User: How can a small helical binder cover a site where oily side chains lie among acids and lysines? The target is an actin-modulator from Eumetazoa, possibly just one domain.

Target sequence: MSKGLVKAKKYDWKNSNMELFGSKLEREVKKASAVTEPAWQGAGVAPGLRIWRIEKFEVKDWPKEDYGEFYNGDSYIILNTFKDDDSENLAHDVHFWIGKYSSQDEYGTAAYKTVELDTFLDDVPVQHRECQDYESDLFKSYFPQGITTMEGGCATGFRHVPPEQYEGRLFHFGRDKSGHIACKEIPRVASLVSDDDVYILDLGLTIYQYNGETSSPMERSKAMQHVGNIKIHRGDAVSKVLEGATTSKAHEFFEKLDQEPDDTPEDDTDGPDGNKLLRVNTETNLPEVVKEGNFARDDLKSDDVFICETSSSVFVWIGINASVSEKKNGLPYAHNYLRGHGRPWKSITVIKEGQKCAQFEAALAA

Starting binder: RTEEQKIIIEIMEALYKLLEEVVKNTDDEEDKRLKQKMKEILEEALNDDDLTLEELKSMLRRAITILMLVLFLRKQ

Computed backbone of the complex, before any changes:
């Protein structure tokens, strides 16, 4: 015996006030969609990482053994749940990750479902957009072995893309400001490879460690550890160590790197600074520059929505007194801004006034 | 087909008719493309008598998601 769906109410669509009815139906469909989404069951109830893939407009569990592996033809949703150090409450970062060849259907669905998950979690999450090759440091921190990108995806027969067709990812090992050896993914560009440091080019089944001629033993050791971690996850991968002093510029390592930055960004700031603060005009829904250069918390007003751009990412800050419409449109505001300025790949973080976001606090001027 | 399966198909038909009304006056290529995707899902559901209840539920979720995506994009 099934307590199946309630019999659908017959509705005369031709005679209804479609504007008013559309608003009511939208509310009811959003409510039903969020409540009945099987993917959200158990999401966010305990610390940990959850990943889903978009498959033909559906949200599907991504297998835990595949975490850190992404098809470049797909889009994914990633939830990180953690305890706030100051309370017993859980906090969340929700990301949607867009593969280079992901279709509009896939990344549009990922964006919508990310907002749905945010609402399911009572608006607690900070939302993020991540693009392949330009992921935020926060997103990359979830995957200490690094991210593996595979060619293909749901449209090409799901999980059957040969690993030798991976798009390469380039990792840099060098000292950070605190003097620790940091691993950071950087653009896959030959001019970024220097003799002072160590690099890993992850091509999927082949992993190159390039030891710069003057690189330190600690950088080399850290890179070897990273390669080992990748190989544990990817049993068929073969690693090869290259020494800068003896490696030909014709080597596959260099052939697989672009000679110039992919999609060289247009600089619309007209200066070396790069930081920029814009306010969304409530009448036009278009951003207007209000400050060039560094921005501070006092620049943000509770009645407004701001786009806060740094060299690596964009923050959308939504004032608590912003309209309901403005509160829901943070990602579209940032996306349209970045597309209109020729840098659609930049990561986006959407922050509601009152939320804690360490990345944003670090971006603010003292 | 069971009674539950018939109800799911009726709901999908209603969702498609609603989507047609939402986008009937559009020149927006995304609206047209998404309408076509929902039509394909509905046609598959109508033409394949071997679909399980779980497969039909999956198709209904896909149709709802397409409708919500159209509504979501129109707020840009």

Advisor: It has to bury greasy surface while finding partners for nearby charges. Initially, the binder's third helix lies against target V29, F57 and Y112, while binder R33 and R61 pair with target D105 and E58, respectively. All structures and outcomes here are computed predictions, not measurements.

User: What does R61->H + L67->V do to the binder?

Advisor: It is expected to hurt. Binder R61 trades its salt bridge with target E58 and contact with P38 for a histidine that touches E37 and hydrogen-bonds to the T36 backbone. V67 loses a faint contact with target V29. The lost charge pair may matter, but the changes are not separated.

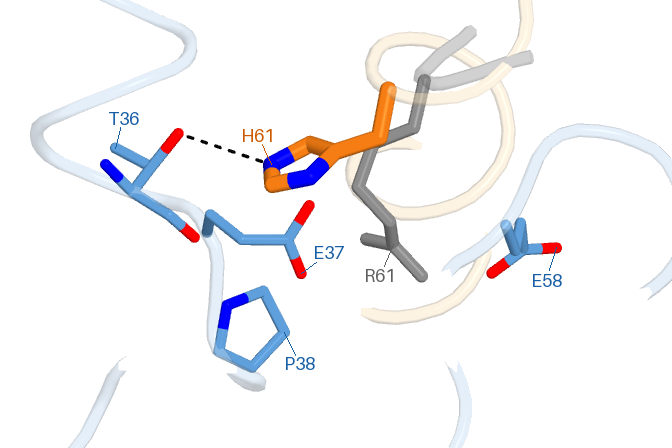
R61->H near target T36, E37, P38 and E58, with the old side chain gray, the new one orange and target residues blue. Each close-up shows one of several predicted models, with close polar atoms joined by dashes; the text counts only contacts that most of the models share.

User: And I11->Q?

Advisor: This is expected to help, and becomes the running best. The isoleucine barely reaches target A8, while glutamine brushes K9, K10, Y11 and W13. The pose shifts, bringing binder L15, L18 and T65 against target W13, M18 and T109, respectively, so the benefit may be indirect.

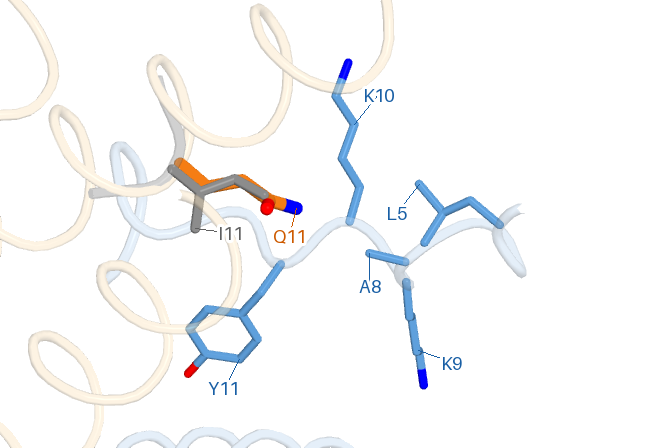
I11->Q near target L5, A8, K9, K10 and Y11.

User: On top of that, A14->K + E30->R + D49->E + I64->R?

Advisor: They are expected to help greatly, and all carry forward. Binder R64 keeps isoleucine's contact with target S33, adds A32 and hydrogen-bonds to T36. R30 removes an acid from beside target D105, plausibly easing repulsion. K14 gives up alanine's contact with target W13, and position 49 stays out of contact. The pose also moves, and no single change can claim the gain.

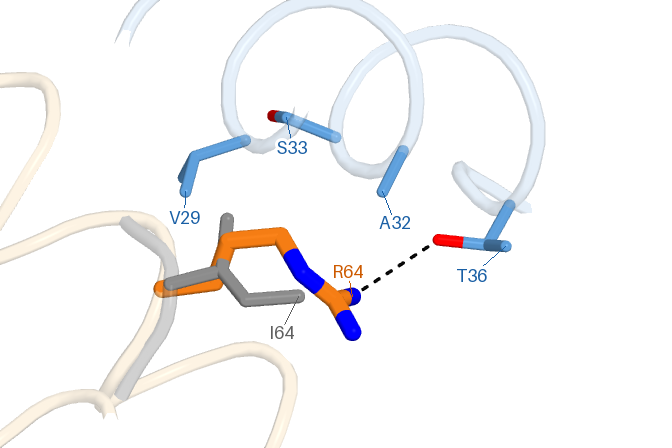
I64->R beside target V29, A32, S33 and T36.

User: What about K37->M + S58->H?

Advisor: That pair is expected to hurt. Methionine rests on target F57 as lysine does, but cannot keep the salt bridge to D105. Histidine preserves serine's hydrogen bond to target E58, leaving the missing charge as a plausible cause.

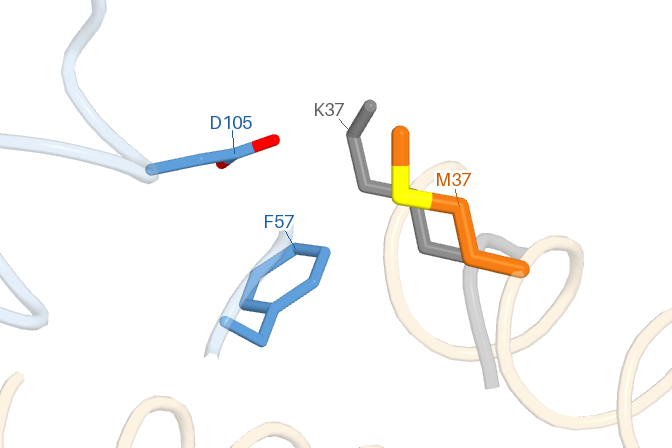
K37->M beside target F57 and D105.

User: E3->A + N25->E?

Advisor: No real difference is expected. Neither original residue has a steady contact, and the new glutamate only grazes target M1 and S2.

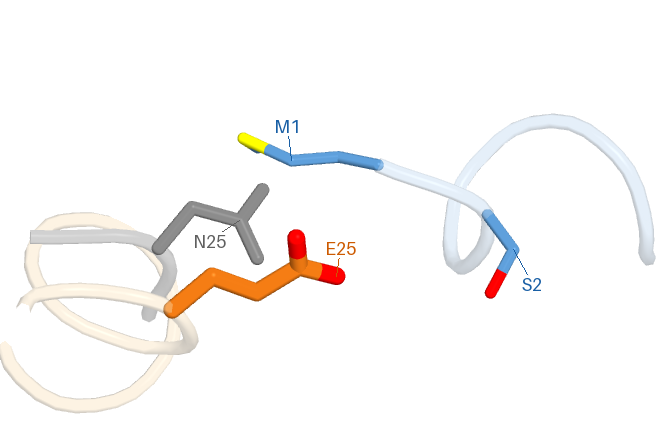
N25->E near target M1 and S2.

User: How about L15->V + L34->M + R64->Q + L71->I?

Advisor: This variant is expected to hurt badly. Binder Q64 loses the hydrogen bond to target T36 and scarcely reaches A32 and S33. I71 leaves target E26, and V15 loses a light touch on V29. M34 keeps target F57 and adds D105, apparently too little compensation.

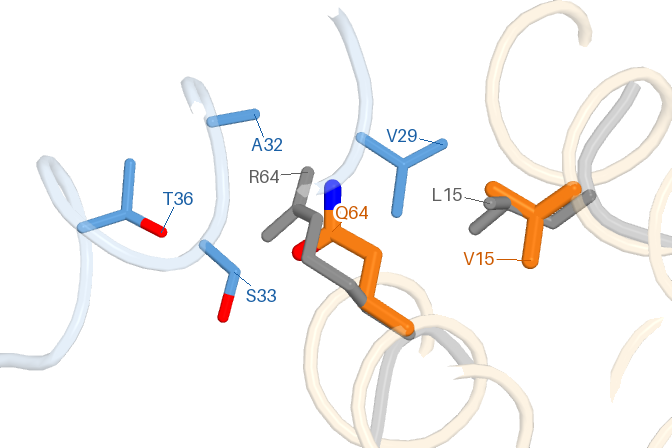
R64->Q and L15->V with target V29, A32, S33 and T36.

User: L67->D + F72->W?

Advisor: These are expected to hurt. Tryptophan covers the same target residues as phenylalanine: A111, Y112 and V115. Aspartate largely withdraws from target V29, an oily neighbor ill suited to a charge. The pose shifts, and binder R64 loses its bond to target T36.

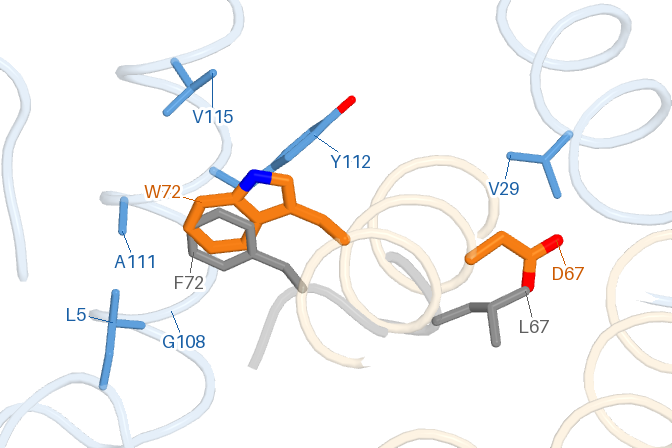
F72->W and L67->D with target V29, A111, Y112 and V115.

User: What follows from L15->F + R62->I + R64->Q + K75->E?

Advisor: The set is expected to hurt considerably. Binder I62 cannot make arginine's hydrogen bond to the target K56 backbone, Q64 loses target T36, and F15 finds no steady partner. E75 gains a salt bridge to target K328 but turns attraction to E26 into repulsion. In the shifted pose, binder R61 and T65 also lose their polar links to target E58 and F57.

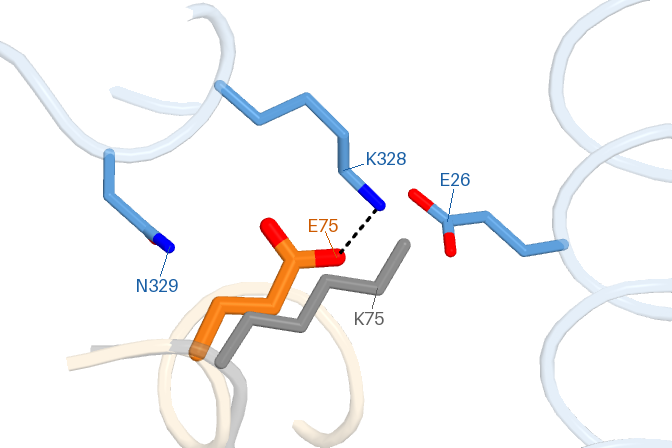
K75->E among target E26, K328 and N329.

User: And N25->E alone?

Advisor: It is expected to be neutral. Neither side chain makes steady contact with the target.

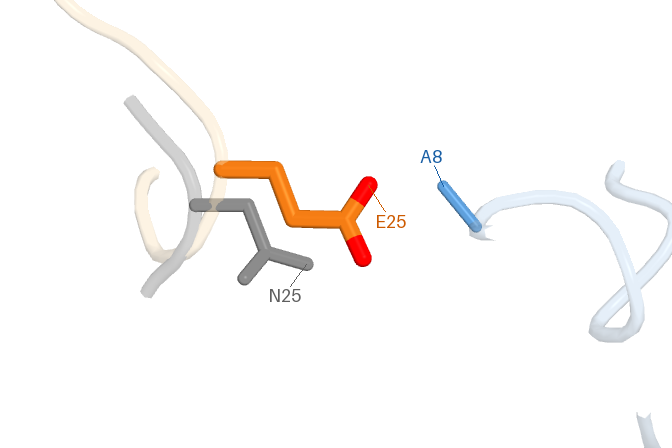
N25->E shown with target A8.

User: What about N25->E + R74->L?

Advisor: Binding is expected to stay about the same, so neither is kept. Leucine settles on target Y107 and H335, where arginine has no steady contact, and E25 brushes target Y11. However, the pose shifts and binder K75 loses its salt bridge to target E26, perhaps cancelling the gain.

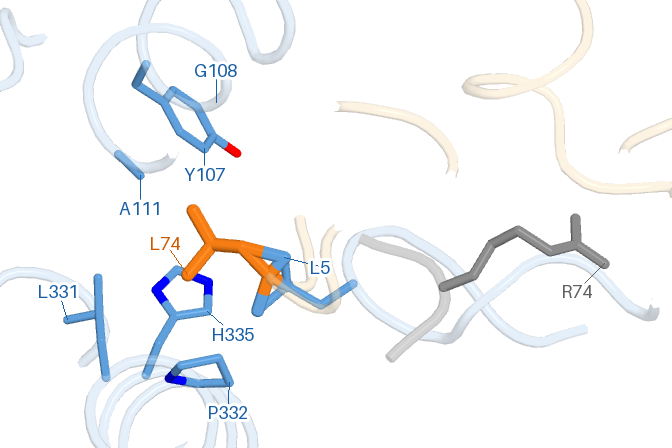
R74->L near target Y107, G108, P332 and H335, with the old binder laid onto the new pose.

User: I66->K + L71->F?

Advisor: Together they are expected to hurt. Binder position 66 still touches target F57, and position 71 still touches E26. Putting a charge beside that aromatic ring may be costly, and binder R62 loses its bond to the target K56 backbone.

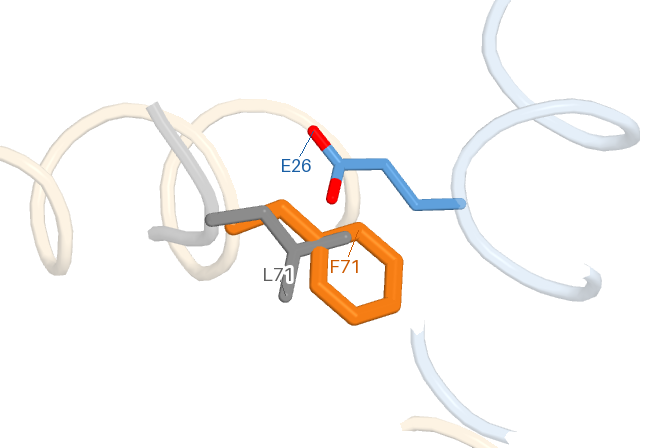
L71->F beside target E26.

User: L15->D + E21->D + S58->T + R62->L?

Advisor: This combination is expected to hurt severely. Binder L62 stays on target F57 and E58 but loses K56, while T58 drops serine's hydrogen bond to target E58. Neither new aspartate makes steady contact. As the pose moves, the salt bridges from binder K37 and R61 break too.

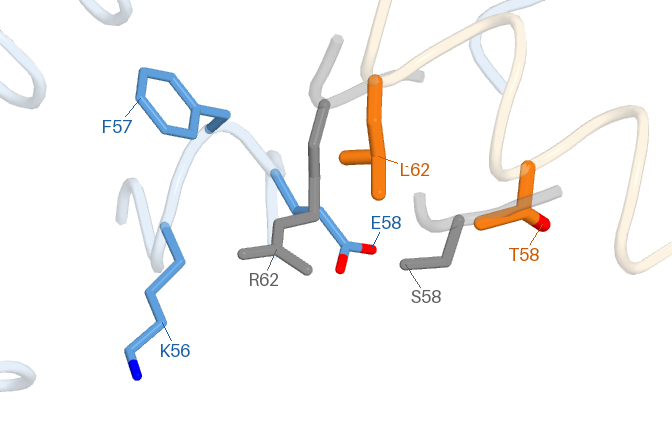
R62->L and S58->T beside target K56, F57 and E58.

User: How does L18->A + R74->L fare?

Advisor: It is expected to help, and becomes the running best. Binder A18 keeps leucine's contact with target L25. L74, replacing an unengaged arginine, nestles against target Y107, G108, P332 and H335. Binder R33 gains a hydrogen bond to target Q104, though K75 again loses E26. Since R74->L is neutral alongside N25->E, the smaller residue at 18 may let the binder seat differently, but it is never tried alone.

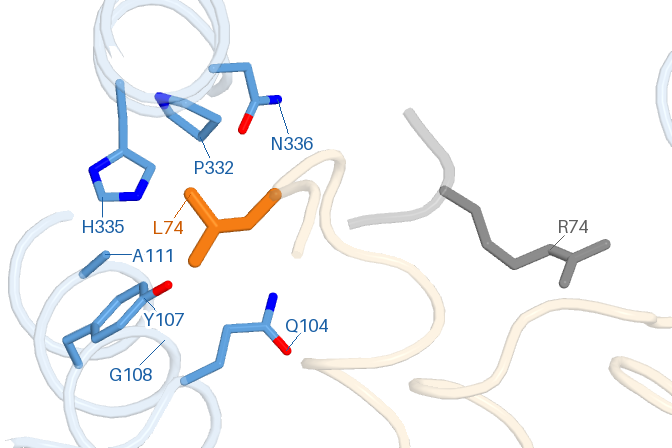
R74->L near target Y107, G108, P332 and H335, with the old binder laid onto the new pose.

User: From there, A18->V + R33->I + R62->V + R64->E?

Advisor: They are expected to hurt a great deal. Binder I33 loses target Q104 and D105, V62 loses K56, and E64 keeps only V29. V18 leaves target L25, and the pose shifts. The replacements lack arginine's reach and hydrogen-bond donors, which probably contributes.

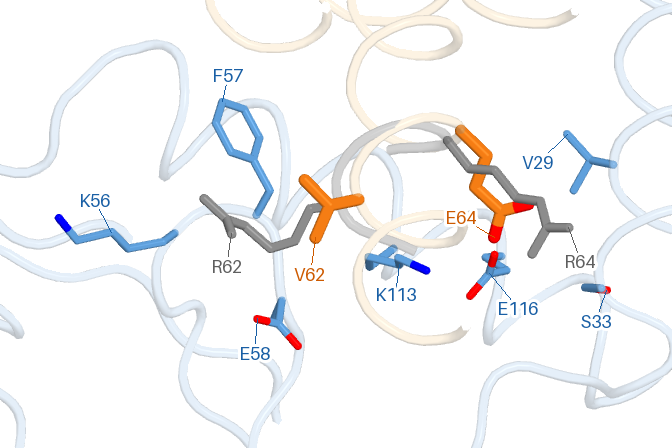
R64->E and R62->V with target V29, S33, K56, F57 and E58.

User: And L67->N + L74->A?

Advisor: These are expected to hurt heavily. Binder N67 loses leucine's contacts with target L25 and V29, A74 leaves the patch around target Y107 and H335, and the binder adopts a different pose. Both leucines may serve as anchors.

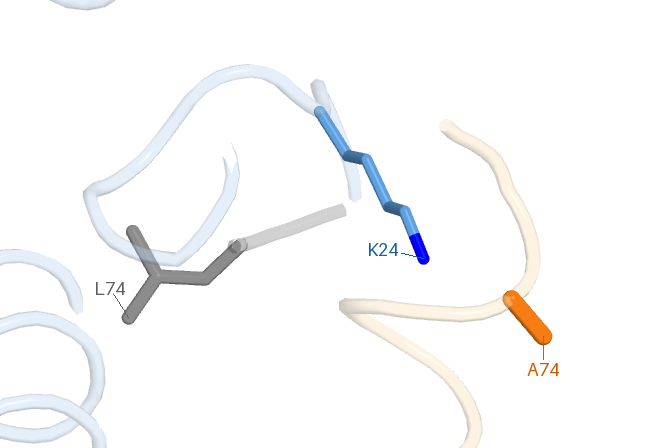
L74->A shown with target K24, with the old binder laid onto the new pose.

User: Which design is best overall?

Advisor: The one carrying I11->Q + A14->K + L18->A + E30->R + D49->E + I64->R + R74->L. It is predicted to bind far better than the start, with a confidently modelled interface.

Final binder: RTEEQKIIIEQMEKLYKALEEVVKNTDDERDKRLKQKMKEILEEALNDEDLTLEELKSMLRRARTILMLVLFLLKQ

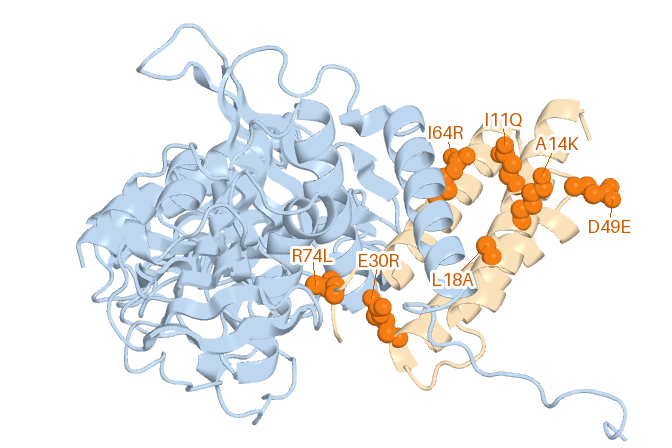
The whole final complex, target pale blue and binder pale orange, with side chains that differ from the start as orange spheres.

User: So what does this target want from a binder?

Advisor: The predictions favor a hydrophobic core flanked by long basic side chains, though most evidence comes from combined changes. Binder L34, I66 and L69 cover target F57, L67 and M68 cover V29, and F72 lies on Y112 and V115. Leucine at 74 fits against target Y107 and H335, favorably when paired with alanine at 18.

Around that core, the predictions favor binder R33 and K37 for target D105, R61 and S58 for E58, R62 for the K56 backbone, and R64 for T36. Glutamine suits binder position 11, while 3 and 25 appear tolerant. The changes to avoid are shortening those arginines, removing the charge at 37, putting polar residues at 66 or 67, and perhaps placing an acid at 30, beside target D105.